Interviewer: The target is a dirigent protein from the grass family, Poaceae, possibly a single domain of it: MEGVRFGDTGVMDDMLTEGPTRASRHVGRAQGTYVTASLPRRDHEEGGGGPAMLLSMNLVLTDYGGSTMAVMGRNDVTEPVRELAVVGGTGRFRMATGYVLWKTNSWKGKSAVFELDP

The starting design is a 67-residue minibinder: SIIKTYIDMSNQQYTLTNGTLYEVKDGKVTIISKGDDDDDEAEARAKEIAKFLKAQSAVLTIVLDEN

Backbone model:
Amino acid sequence: MEGVRFGDTGVMDDMLTEGPTRASRHVGRAQGTYVTASLPRRDHEEGGGGPAMLLSMNLVLTDYGGSTMAVMGRNDVTEPVRELAVVGGTGRFRMATGYVLWKTNSWKGKSAVFELDP
Amino acid sequence: SIIKTYIDMSNQQYTLTNGTLYEVKDGKVTIISKGDDDDDEAEARAKEIAKFLKAQSAVLTIVLDEN
């Protein structure tokens, strides 16, 4: 994560699945941005952590007629579980509140849950 | 109400502050445009982006408040 720098920006349109493999039923998409919003830290500074991202996304859920949840929060990629806020939504999720626990996937199956190489 | 889903971080675009643009498609990172980076710098950054995206693949547990 050391190569991710303050201001670097990702835009995503990623599949949501029911199970841990890409062969699983598609249940929606995560569409949004993330921006590295932490300044670099020096070795001698206390409380050093990895880069922190501002994540803003819509979760578009097909089982809910295309209703969306709006999710925003701080994503510290060095934490095993990260909490993001549900700040609203559309359709069935109008006025929704809640939270999302983003837990790094412990891949166990045979199909690729996520791969940057074959 | 609780919704559990998996996210596949394989389709993204990534723009660096120096103007370098990367595309991520089907899990493969490609340099689309080099800004002022030389080839070694652009390649090193592509590897770091790949590491970041691999760490971001996740199980999402969505907990909605009742009411």

Where do they meet?

Designer: Mostly along strands. The binder's first and second strands pair with the target between T9 and T17, and its fifth strand pairs with the target's Y99 to K103. A binder helix lies against the target's N-terminus. All the structures and binding outcomes here are computational predictions, not measured results.

Interviewer: With the starting design as the reference, what does T61R do on the binder's fifth strand?

Designer: It ranks about level and is not kept. Either residue forms a backbone hydrogen bond with the target's L101. Arginine also leans against L101, to no evident benefit.

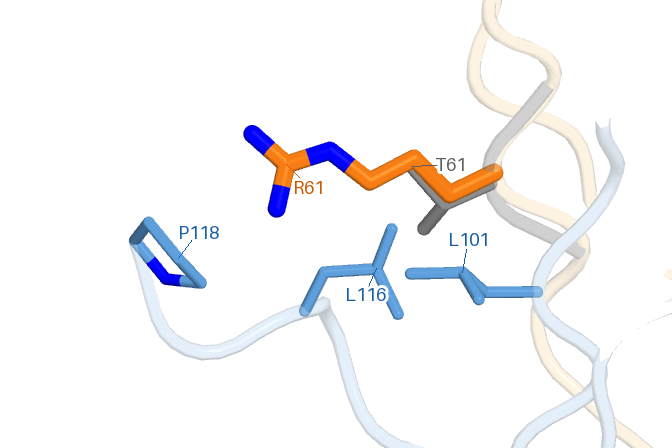
T61R near the target's L101, L116 and P118, with the old side chain gray, the new one orange and target residues blue. Only one of the repeated predictions is pictured each time, with dashes for its possible hydrogen bonds; the text goes by what most predictions agree on, which may be fewer bonds.

Interviewer: And Y6W, on the first strand?

Designer: Predicted affinity holds steady, so tyrosine stays. Both rings rest on the target's E18 to P20 loop, and the backbone still pairs with target T17.

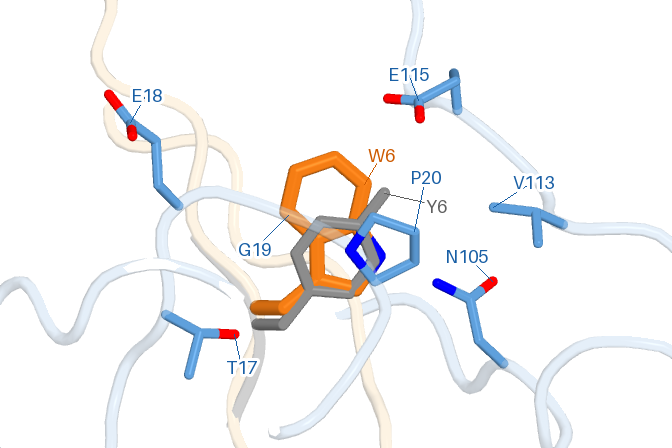
Y6W with the target's T17 to P20.

Interviewer: What about A58H, on the fifth strand?

Designer: It is predicted to be harmless, but no improvement. Alanine touches the target's W102, while histidine contacts and hydrogen-bonds to both W102 and T104. The binder's Q56 loses its hydrogen bond to target R82, which may offset that gain. We keep alanine.

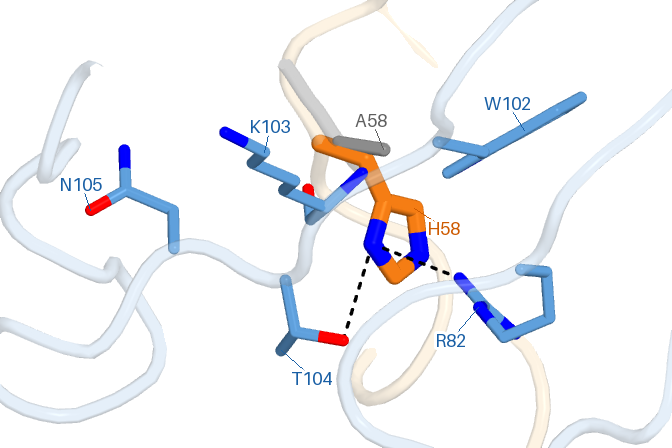
A58H with the target's R82, W102 and T104.

Interviewer: How does Y6L compare?

Designer: It ranks alongside the reference, which stands. Leucine keeps the pairing with target T17 and the contact with G19, trading E18 and P20 for A112. An aromatic ring seems optional here.

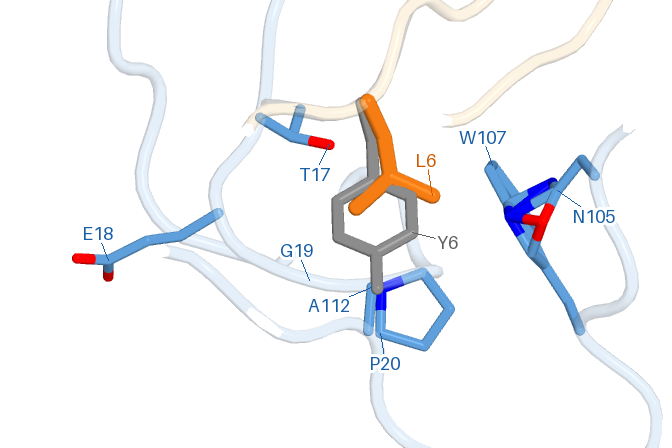
Y6L with the target's T17, G19, P20 and A112.

Interviewer: What happens with R45A, in the helix?

Designer: The calculation is indifferent, so arginine stays. It lies against the target's R5, close to another positive charge, whereas alanine only grazes target G3. Relief from repulsion and loss of contact may cancel.

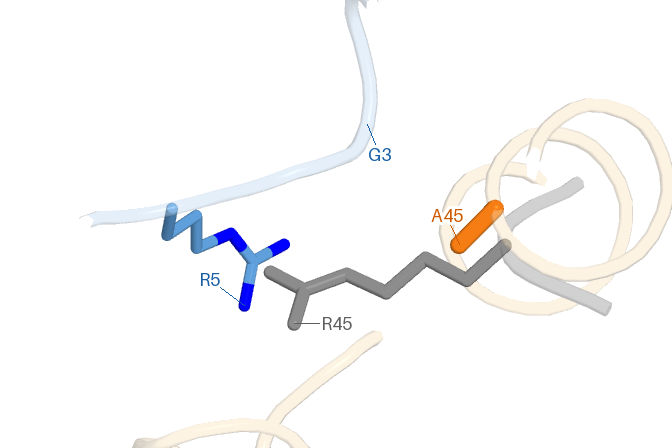
R45A with the target's G3 and R5.

Interviewer: And D8L, on the first strand?

Designer: That is expected to help, and it becomes the reference. Aspartate forms a salt bridge with the target's R22. Leucine gives that up but still lies against R22, adds contact with T17 and keeps the backbone pairing with M15. The binder's S10 also gains a hydrogen bond to the M15 backbone. Arginine's long stem can support a nonpolar neighbor, and an exposed salt bridge is often worth little, which may explain the trade.

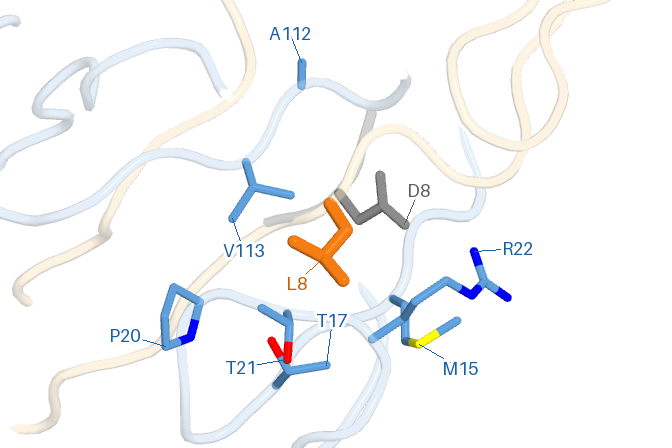
D8L with the target's M15, T17 and R22.

Interviewer: What does Y6W do with L8 in place?

Designer: Again, predicted affinity hardly moves, and we leave it out. Tryptophan keeps the pairing with target T17 and covers G19 and P20, though it no longer reaches E18.

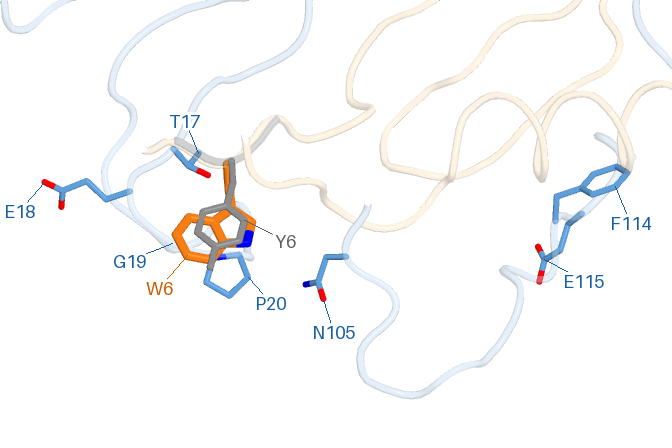
Y6W with the target's T17 to P20.

Interviewer: How about Q12I, on the second strand?

Designer: It ranks lower and is dropped. Glutamine rests against the target's M12 and D14 and hydrogen-bonds to D14. Isoleucine has no lasting contact, and the binder shifts, losing the pairing between its N11 and target D13 while forming new pairings farther along. A branched nonpolar side chain cannot supply that hydrogen bond, which may unsettle the alignment.

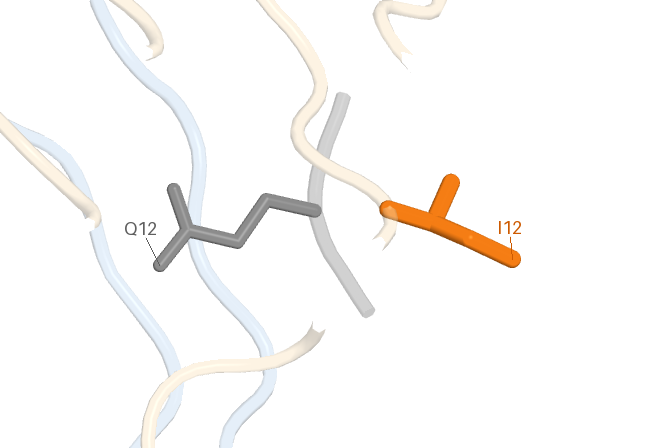
Q12I, with the old binder laid onto the new pose.

Interviewer: And I3V, near the binder's N-terminus?

Designer: The predicted effect is neutral, so isoleucine stays. It touches the target's Y64 and F93, and the shorter valine holds no consistent contact. That patch apparently contributes little.

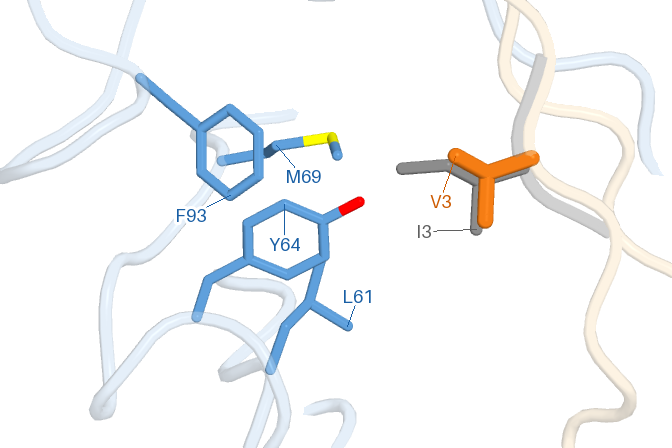
I3V with the target's Y64 and F93.

Interviewer: What does T15A do on the second strand?

Designer: Predicted affinity falls, and we keep threonine. Its backbone pairs with the target's T9, but alanine merely brushes T9 and G10. The binder moves, and its I7 now pairs with target T17. Threonine favors strand geometry more than alanine does, so it may help hold the strands in register.

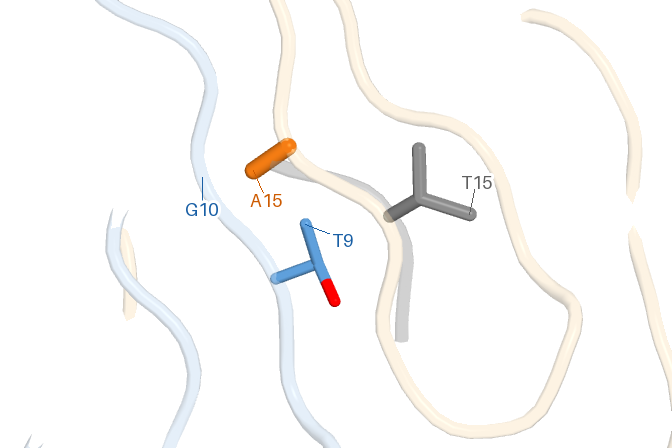
T15A with the target's T9 and G10.

Interviewer: What about Q12H?

Designer: The calculation favors it, making this design the reference. Histidine keeps glutamine's contacts with the target's M12 and D14, including the hydrogen bond to D14, and adds contact and a hydrogen bond with Y34. Glutamine reaches Y34 in the starting design, but not after D8L. A flat polar ring plausibly bridges D14 and Y34 more securely, something isoleucine cannot do.

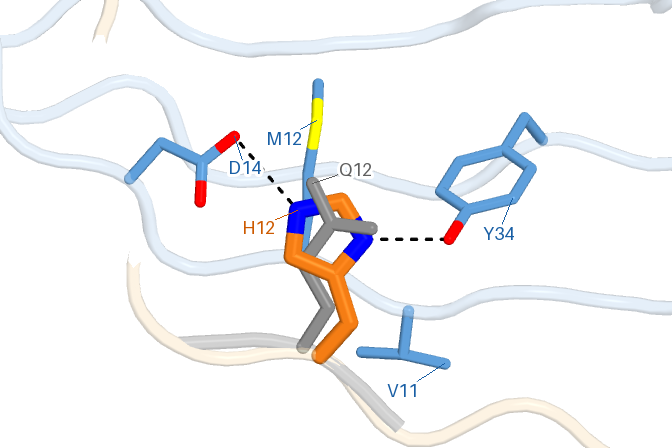
Q12H with the target's M12, D14 and Y34.

Interviewer: And E48M, in the helix?

Designer: It is predicted to be very harmful and is discarded. Both side chains touch the target's G3, so the local contacts don't explain it. However, the binder's F52 loses touch with target M1 and V4, suggesting that glutamate helps keep the target's N-terminus against the helix.

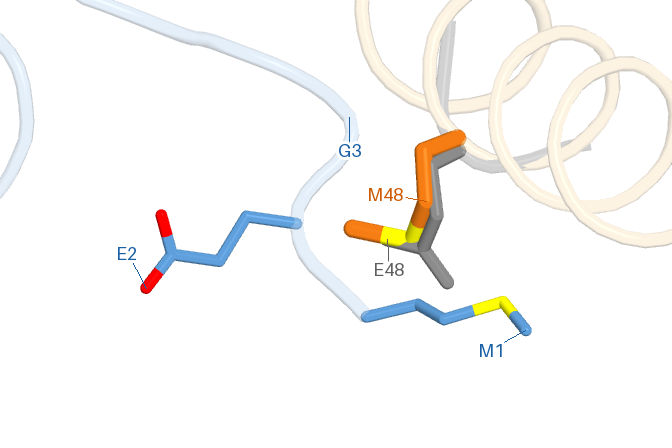
E48M with the target's M1, E2 and G3.

Interviewer: How does I7F fare on the first strand?

Designer: That is expected to hurt, so isoleucine stays. It nestles among the target's D14, L16, A30 and W102. Phenylalanine instead lies on E18 to P20 and pairs with T17, taking over the place of the binder's Y6. The ring is probably too bulky for the original pocket, so the strand slips.

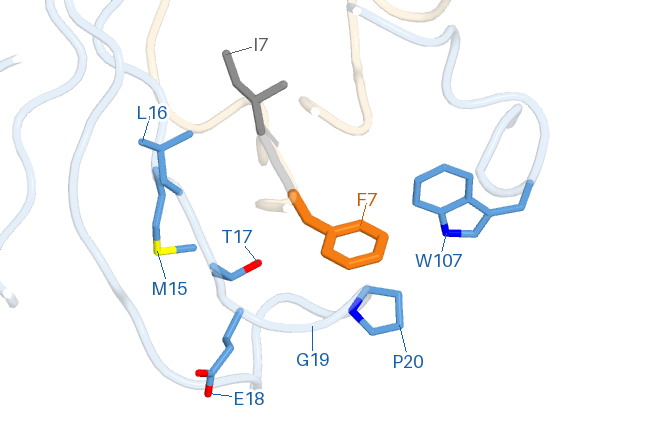
I7F with the target's L16 and T17 to P20.

Interviewer: And I62V, on the fifth strand?

Designer: The design ranks lower and is set aside. Isoleucine reaches the target's L59, M69 and V100, while valine misses L59. Removing one carbon likely leaves a gap in this hydrophobic cluster.

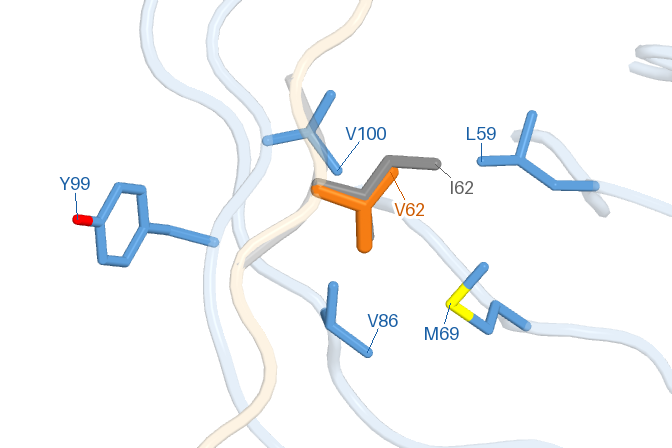
I62V with the target's L59, M69 and V100.

Interviewer: What about L64V, on the same strand?

Designer: It is predicted to be harmless, with no gain to carry forward. Valine keeps leucine's contacts with the target's M69 and F93 but loses V86. The binder's D65 loses its side-chain contact with target T97, while its E66 gains contact with F93. This end of the strand seems more forgiving.

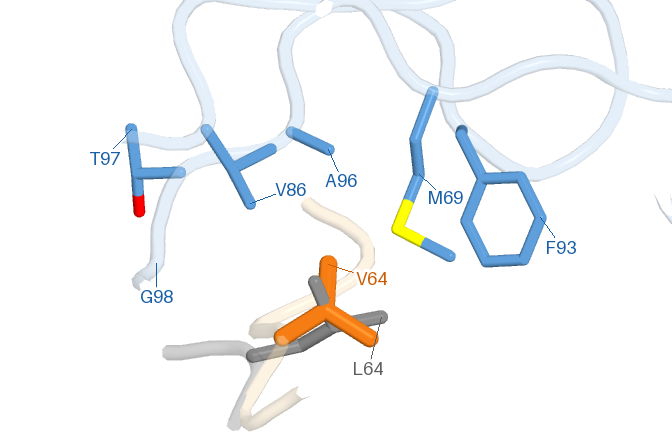
L64V with the target's M69, V86 and F93.

Interviewer: And L60D?

Designer: Predicted affinity falls sharply, so leucine remains. It sits against the target's V100 and W102, whereas aspartate hardly reaches L101 and W102. The change removes hydrophobic contact and puts a charge by a nonpolar surface, where shedding its water is likely costly.

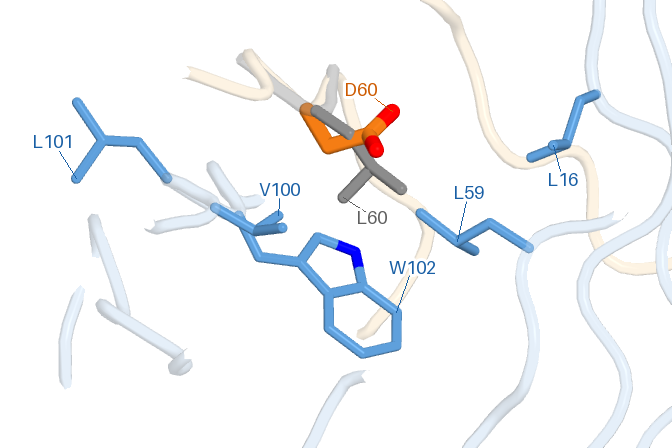
L60D with the target's V100, L101 and W102.

Interviewer: What does L8M do?

Designer: It is disfavored by the calculation, and we keep leucine. Methionine retains the pairing with target M15 and the contacts with T21 and R22, but swaps T17 for M15 and P20. The binder's D26 also loses a salt bridge to R22. Being nonpolar is apparently not enough, and leucine's compact, branched shape may fit better.

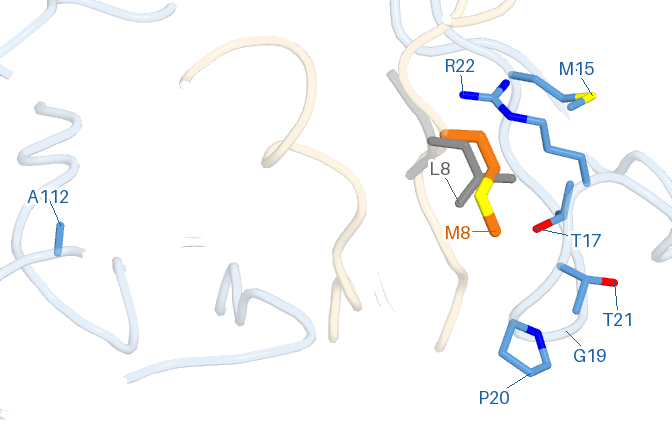
L8M with the target's M15, T17, P20, T21 and R22.

Interviewer: And S57E, in the loop before the fifth strand?

Designer: It ranks far higher and becomes the reference. Serine only skims the target's T104, N105 and F114. With glutamate, the backbone hydrogen-bonds to N105, and the binder's Q56 bonds to target R82. The loop may be better seated, but the starting design has both bonds too, and the glutamate side chain has no clear partner. The contacts don't account for so large a gain.

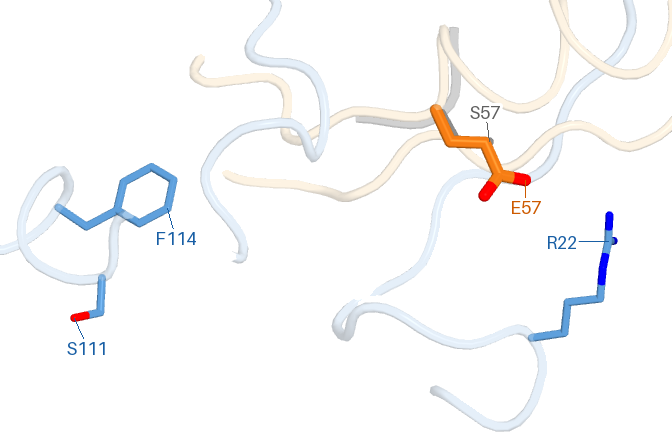
S57E with the target's R22, S111 and F114.

Interviewer: Which design is best overall?

Designer: The one combining D8L, Q12H and S57E: SIIKTYILMSNHQYTLTNGTLYEVKDGKVTIISKGDDDDDEAEARAKEIAKFLKAQEAVLTIVLDEN

It ranks far above the start, and its interface is predicted with confidence.

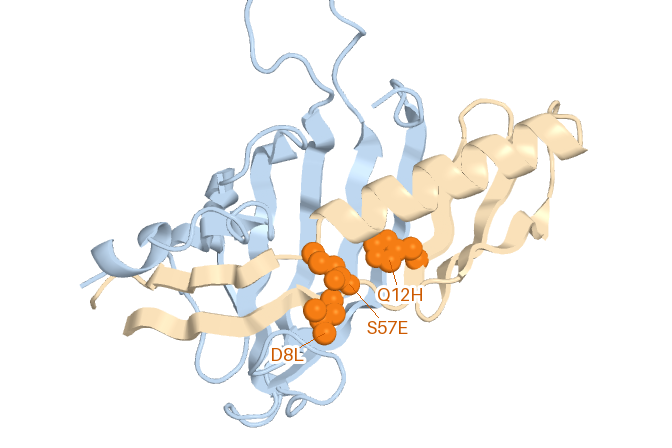
The final complex, with the target pale blue, the binder pale orange and side chains that differ from the start as orange spheres.

Interviewer: So what does this target want from a binder?

Designer: The predictions favor strands held in register along both target edges, with well-fitted hydrophobic side chains between them. On the binder, that means I7 by the target's L16 and W102, L60 against V100 and W102, and I62 reaching L59. They also favor leucine at binder position 8 against target T17 and R22, a polar histidine at 12 bridging target D14 and Y34, and strand-forming threonine at 15. Glutamate is preferred at binder positions 48 and 57, for less certain reasons.

Binder positions 3, 6, 45, 58, 61 and 64 tolerate the substitutions tried. The predictions argue against a bulky ring at 7, a negative charge at 60, a shorter side chain at 62, isoleucine at 12, alanine at 15, and methionine at 8 or 48.